The starting design is a 125-residue nanobody (VHH) that sits with its CDR2 and CDR3 loops against an N-acetyltransferase domain-containing protein from Bacteroidota. All the structures and binding effects here are inferred by computation, not observed in experiments.

Target sequence: MKEEFLTIPLVKNETDHQYEITIDGSKAFITYRENPAMITLLHTEVEPALQGNGASTAVIEKTLDAIEQSGKKLNPLCPLVVAYIKRHPEWKRIVTEQSKSLD

Starting nanobody: QVQLVETGGGLVQAGGSLRLSCAASGRTASTYTIAWFRQAPGTEREFVALISSRGSAQYADSVKGRFVISRDNDKNMAYLQMNSLKSEDTAIYYCGASKKYYVGVKITESGYDYWGQGTQVTVSS

Predicted starting complex, target first:
């Protein structure tokens, strides 16, 4: 991710079921579902002020790091997350067995 | 606004246990993430454990397996059960509150807006 995003904290919004970053009042976020063993990432959205500056990459990378730290497995249904993992296949290490065929 | 009061500190022998309590008051106190931090003389406050409003817990590596955080939202209480205490656990323990549940990053005091006054825990050998 761009260096300017490294210090932006990731928030897990348990009310709206989304991982989010906020930059100057605008959000980039990924909606999720969760059970004790697994987090499913559903949809990524970047508010207009953040489009084209790499915010979607930043929120995806931070979310993958947070899921790995939680010890849960990933089910990537969000197309942007799927595309990111295809470009960075090392992240398959946290993907559930059912989702590892991302081709 | 949220007000926080810690209780349960004291002197304990190494290997012993203590249970700290954080009483939270104010409207919407149950919607906050509650965290315990500690501070020894000459150091910054360091993260110990947190619990989100929905009950998700995180722990500093130095306390995993020894400390257990819990909460009772009906009573607006958070608890830190500290087992197998060591001399390096000696510190003033503070509870803090935040509307945000931060994940995937080092937890620091700057993420918390409300603080109690602290309770001393002293572990003797």
């Amino acid at each position: 991710m761009k260096e300017e995003f490294l210090t932006i904290p990731l928030v897990k919004n348990e009310t709206d079921h989304q991982y989010e970053i906020t930059i100057d009042g605008s959000k980039a976020f990924i909606t999720y579902r969760e059970n004790p063993a697994m987090i499913t990432l559903l949809h990524t959205e970047v508010e207009p002020a953040l489009q084209g500056n790499g915010a979607s990459t930043a929120v995806i990378e931070k979310t993958l790091d947070a899921i790995e730290q939680s010890g849960k497995k990933l089910n990537p249904l969000c197309p942007l997350v799927v595309a990111y993992i295809k470009r960075h296949p090392e992240w398959k290490r946290i993907v559930t067995e059912q989702s590892k065929s991302l081709d | 606004q949220v007000q926080l009061v810690e209780t349960g500190g004291g002197l304990v022998q190494a290997g012993g246990s203590l249970r700290l309590s954080c009483a939270a008051s104010g409207r919407t106190a149950s919607t906050y993430t509650i965290a315990w931090f500690r501070q020894a003389p000459g150091t910054e406050r360091e993260f110990v454990a947190l619990i989100s409003s929905r009950g998700s817990a995180q722990y500093a590596d130095s306390v995993k397996g020894r400390f257990v955080i819990s909460r009772d939202n009906d009573k607006n209480m958070a608890y830190l059960q500290m087992n197998s205490l060591k001399s390096e656990d000696t510190a003033i323990y503070y509870c803090g509150a935040s509307k945000k549940y931060y994940v995937g990053v080092k937890i620091t005091e700057s993420g918390y807006d409300y603080w109690g006054q602290g309770t001393q825990v002293t572990v003797s050998s």

Numbering runs sequentially along each chain, not by an antibody scheme. CDR3 lies along a short target strand, with backbone-to-backbone hydrogen bonds from binder Y101 to target K12 and from binder V103 to target L10. Binder K100 and Y102 rest against the same stretch. In CDR2, S52 and S56 hydrogen-bond to the target's loop residue E14, and R54 leans against it.

## Mutant 1: S52G

According to the structural model, S52G greatly decreases binding to the target. The serine hydroxyl suits the acidic target E14, and glycine has no side chain to supply that hydrogen bond. The mutant has no reliable pose, so the lost bond is only a likely cause. The start remains the running best.

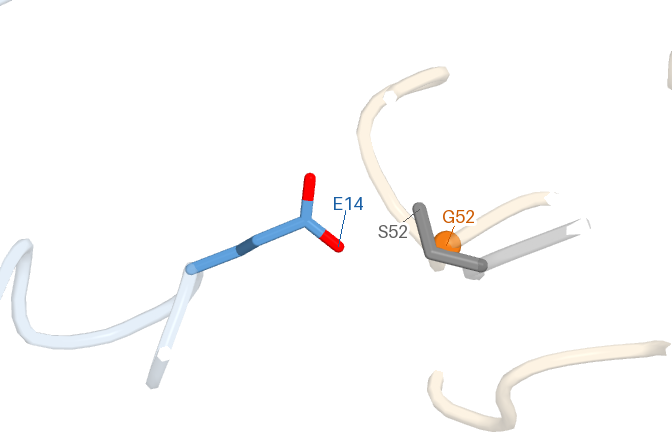
S52G beside target E14, with the old side chain in gray, the new residue in orange and the target in blue. These views use one predicted model apiece and draw its polar contacts as dashes; some don't hold up in repeat predictions, and the text doesn't count them.

## Mutant 2: Q58F

In the Q58F variant, the predicted bond with the target is far weaker than in the running best. Binder Q58, in CDR2, has no steady target contact, yet with phenylalanine there the nanobody cannot be placed with confidence. The contacts do not explain this loss, and the replacement is dropped.

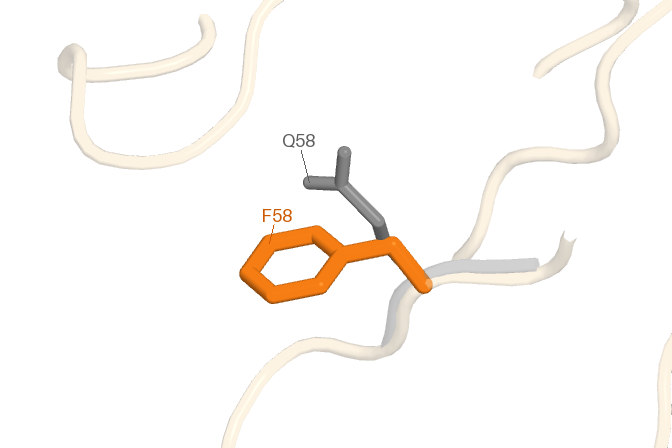
Q58F laid onto the earlier design's pose, with no target residue near enough to draw.

## Mutant 3: T28D+Q58Y

With T28D+Q58Y, the binder's modelled hold on the target loosens sharply. The pair adds a negative charge to CDR1 and an aromatic ring to CDR2, at positions that had no steady contact. No dependable pose emerges, and neither replacement can be singled out. Both are discarded.

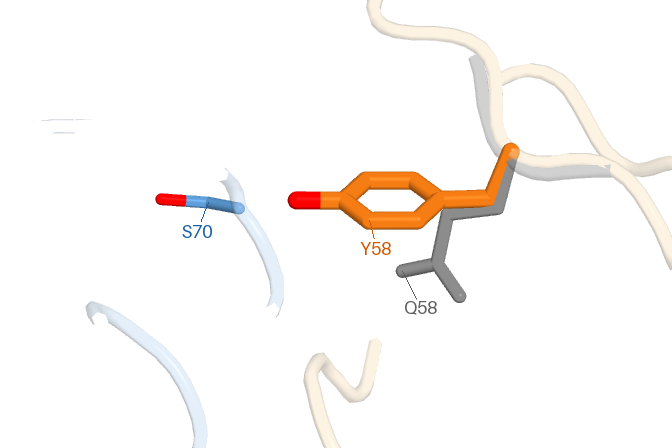
Q58Y overlaid on the earlier design's pose, near target S70.

## Mutant 4: S52T

The computed interaction made by the S52T variant loses a great deal of strength against the running best. Threonine retains a hydroxyl that could in principle reach target E14, but the binding mode becomes uncertain. Since glycine also fares badly, the site may need both the hydroxyl and serine's small, unbranched shape. S52 stays.

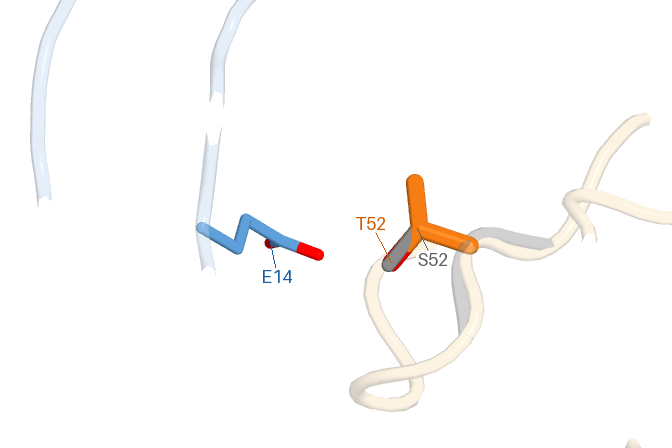
S52T laid onto the earlier design's pose, beside target E14.

## Mutant 5: R54Y+G104Y

Consider R54Y+G104Y, which is expected to worsen binding severely. Binder R54 lies against target E14, while G104 in CDR3 only grazes A66 and Q69 on a target helix. Losing the positive charge near E14 could hurt, as could forcing a ring into a glycine's space. With no trustworthy pose, the cause remains open, and neither replacement is kept.

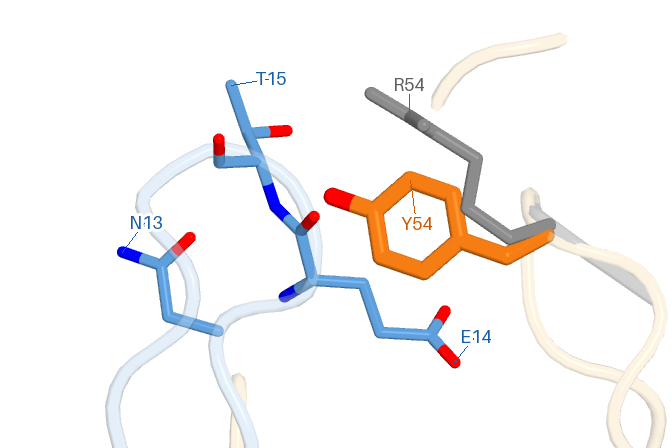
R54Y overlaid on the earlier design's pose, with target N13, E14 and T15.

## Mutant 6: R54K+K100L

The R54K+K100L variant, set against the running best, is predicted to be a far stronger binder of the target. The partners are unchanged: binder K54 rests on target E14 as arginine did, and binder L100 takes over the contact with target V11.

Lysine keeps a positive charge near the glutamate with a smaller end group, and leucine offers a nonpolar surface to the valine. Both are chemically reasonable, but this mutant alone cannot divide the credit. The pair is carried forward as the new running best.

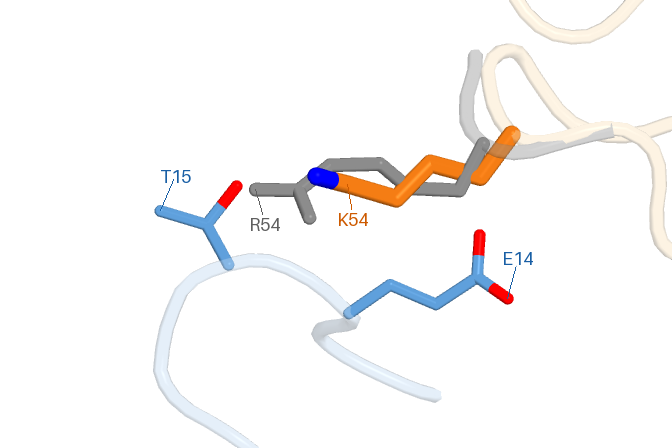
R54K with target E14 and T15.

## Mutant 7: K54W+V103F

According to the structural model, K54W+V103F decreases binding by a wide margin. Besides its backbone hydrogen bond, binder V103 nestles among target L10, K12, Y19 and A66, where phenylalanine may be too large. Tryptophan meanwhile puts uncharged bulk beside target E14. The mutant has no convincing placement, and either replacement could be responsible. Both are dropped.

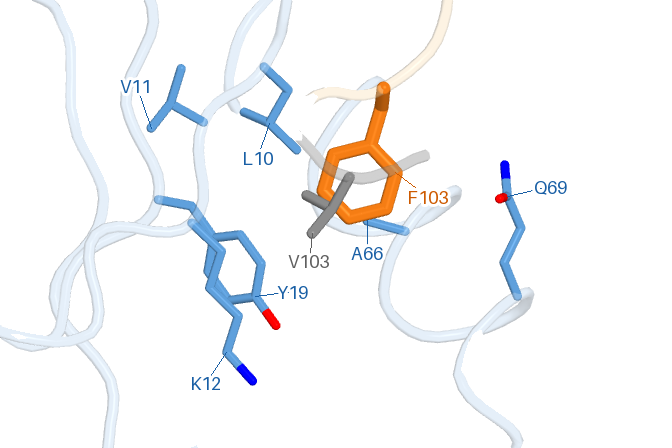
V103F among target L10, V11, K12, Y19, A66 and Q69.

## Mutant 8: K54N+V103F

In the K54N+V103F variant, the computed bond with the target is much weaker than in the running best. The binder residue facing target E14 is now small and polar, and the pose is again unresolved. Suspicion falls on the shared V103F, but both mutants also remove the lysine, so the phenylalanine is not isolated. K54 and V103 stay.

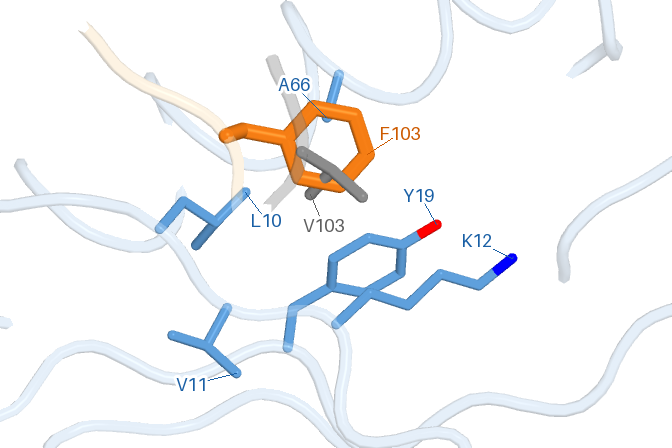
V103F with target L10, V11, K12, Y19 and A66.

## Mutant 9: S52G+Q58Y

With S52G+Q58Y, the binder's predicted hold on the target loosens drastically. Glycine removes the hydroxyl that bonds to target E14, and tyrosine replaces a glutamine that now just brushes target Q69. No reliable pose results. S52G alone is very damaging in the starting design and may be enough to account for this. The pair is set aside.

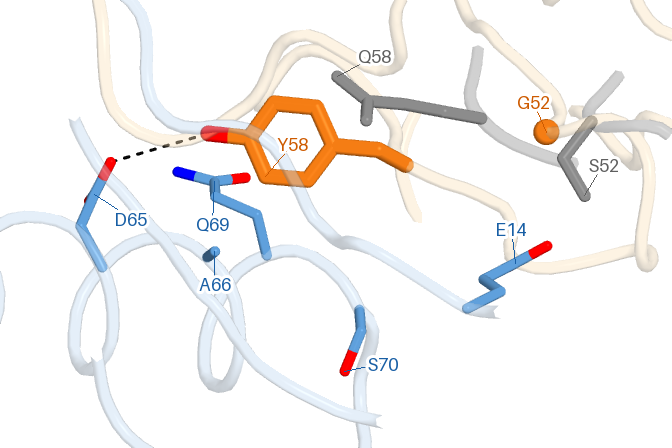
S52G+Q58Y with target E14, D65, A66, Q69 and S70.

## Mutant 10: Q58F

The modelled interaction made by the Q58F variant, now built on R54K+K100L, loses strength against the running best. This time there is a pose to inspect. The ring settles against target Q69, which glutamine only skimmed, and binder K54 and K64 gain hydrogen bonds to the backbones of target E14 and Q69, respectively.

These gains do not explain the loss, and they show that added contacts need not mean a better design. Q58 stays.

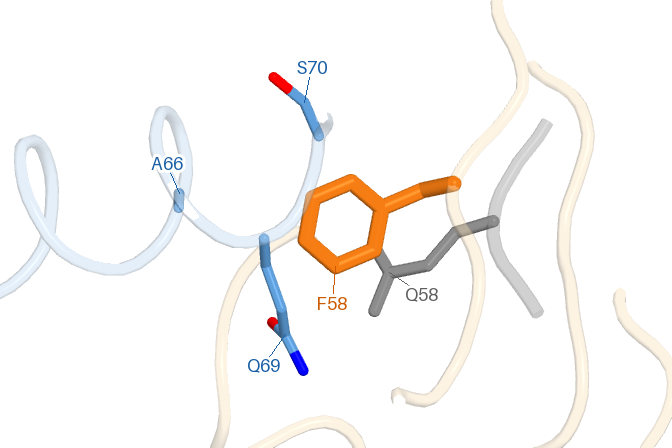
Q58F beside target A66, Q69 and S70.

## Mutant 11: G111L

Consider G111L, which is predicted to improve binding. Neither glycine nor leucine at this CDR3 position touches the target steadily, so direct contacts offer no explanation. Leucine allows less backbone freedom and might steady the loop, though that is conjecture. The running best becomes R54K+K100L+G111L.

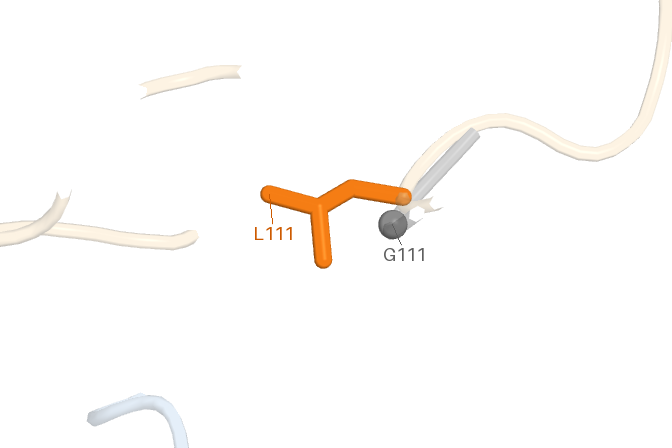
G111L, with no target residue close enough to show.

## Mutant 12: K54R

The K54R variant, set against the running best, is computed to be a weaker binder of the target. This restores the original arginine by itself, so it supports a real contribution from lysine in mutant 6. Both residues are positive and both lie against target E14, which suggests that shape matters as well as charge. K54 is retained.

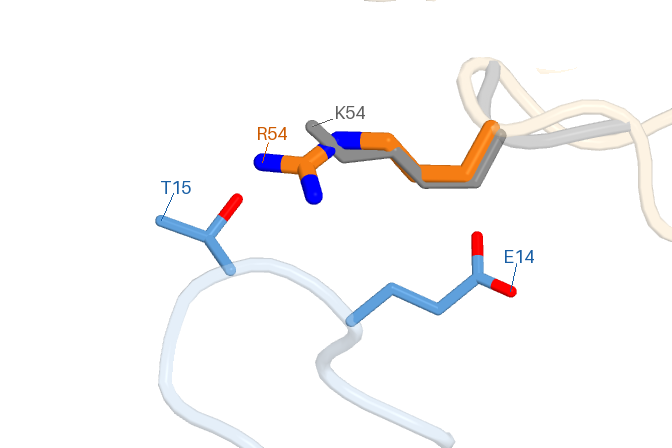
K54R with target E14 and T15.

## Mutant 13: K54R+G104N

According to the structural model, K54R+G104N decreases binding to the target. Binder R54 still rests on target E14. Where G104 grazed the target helix, N104 presses against target P9 and hydrogen-bonds to the backbone of target L10, while binder V105 gains contact with target D65.

K54R alone is already unfavorable, so the asparagine cannot be blamed, but its new contacts do not rescue the mutant. Neither replacement is kept.

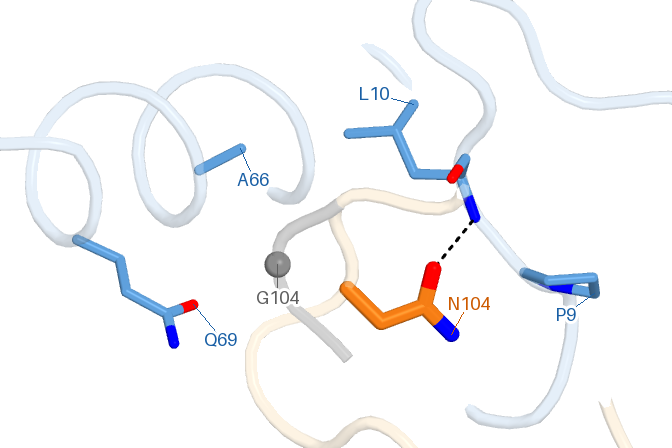
G104N with target P9, L10, A66 and Q69.

## Mutant 14: L100V

In the L100V variant, the expected bond with the target is weaker than in the running best. Both binder side chains are nonpolar and both touch V11 on the target strand. Valine is shorter and branches closer to the backbone, so it may meet that surface less comfortably. L100 stays.

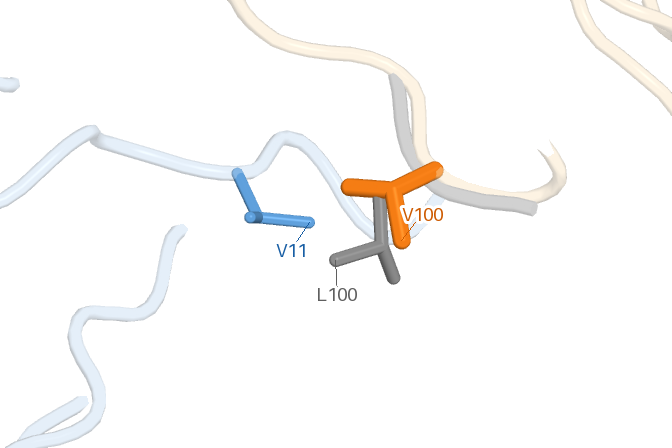
L100V beside target V11.

## Mutant 15: L100K

With L100K, the binder's modelled hold on the target is essentially unchanged. The original lysine contacts target V11 just as leucine does, probably through the hydrocarbon part of its chain. Taken with the valine result, this suggests that reach or shape matters more here than overall hydrophobicity. It also points to R54K as the main contributor in mutant 6, although G111L is now present too. The running best keeps L100.

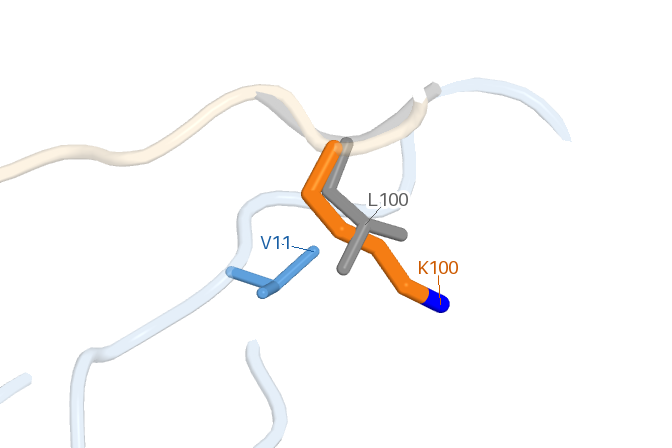
L100K beside target V11.

## Mutant 16: S52K+Y101W

The predicted interaction made by the S52K+Y101W variant loses much of the running best's strength. Both positions converge on target E14: binder S52 hydrogen-bonds to it, and binder Y101 lies against it and target K12. Enlarging both may crowd the site despite lysine's complementary charge. The pose is too uncertain to confirm this, the replacements are not separated, and both are dropped.

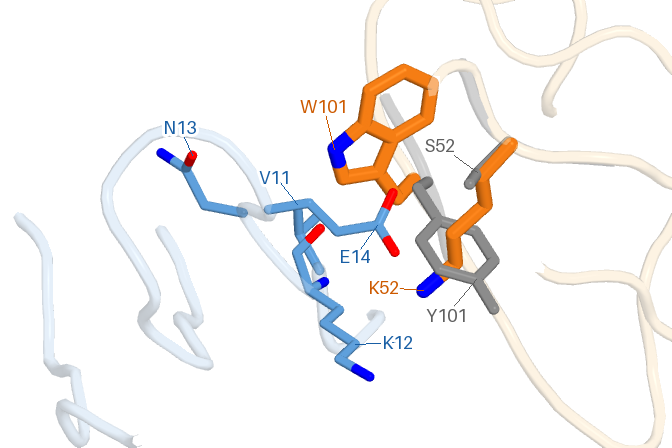
S52K+Y101W laid onto the earlier design's pose, with target V11, K12, N13 and E14.

## Mutant 17: Y101P

Consider Y101P, which is expected to worsen binding greatly. Binder Y101 pairs its backbone with target K12 and rests against K12 and E14. Proline lacks both the aromatic ring and the backbone NH, and it fits poorly into strand-like pairing. Any of these could explain why no credible pose remains. Y101 is retained.

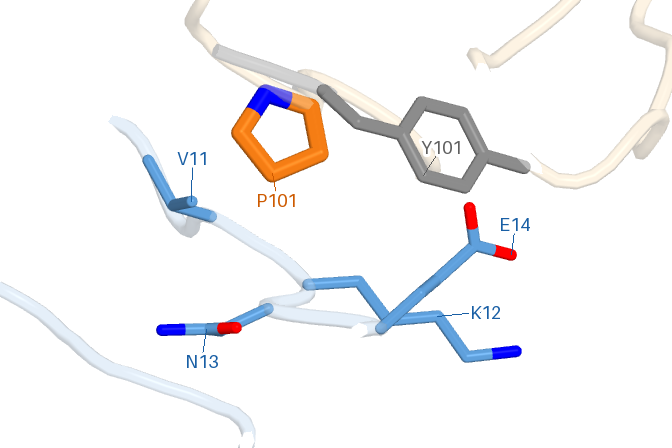
Y101P overlaid on the earlier design's pose, with target V11, K12, N13 and E14.

## The best design and what the target wants

The best design overall is R54K+K100L+G111L. It is predicted to bind far better than the start, through a confidently modelled interface that engages the same target residues.

Final nanobody: QVQLVETGGGLVQAGGSLRLSCAASGRTASTYTIAWFRQAPGTEREFVALISSKGSAQYADSVKGRFVISRDNDKNMAYLQMNSLKSEDTAIYYCGASKLYYVGVKITESLYDYWGQGTQVTVSS

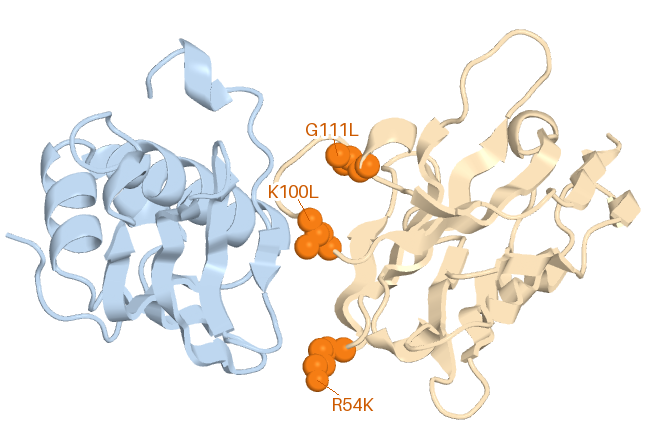
The whole final complex, with the target pale blue, the binder pale orange and the side chains changed by R54K+K100L+G111L as orange spheres.

The predictions favor a binder that surrounds target E14 with small hydroxyl side chains at 52 and 56 and a lysine, in preference to arginine, at 54. Along the target's P9 to K12 stretch, they favor keeping the backbone pairing of binder Y101 and V103, with Y102 against target P9 and V11 and the compact V103 reaching target Y19 and A66. The case for S56 and Y102 rests on contacts alone, since neither is varied. Binder position 100 does about equally well with leucine or lysine against target V11, and leucine is favored over glycine at 111 despite making no steady contact.

The predictions argue against glycine or threonine at binder position 52, phenylalanine at 58, valine at 100 and proline at 101. Tyrosine at 58 and large rings at 54, 103 or 104 also look risky, though they appear only in paired replacements.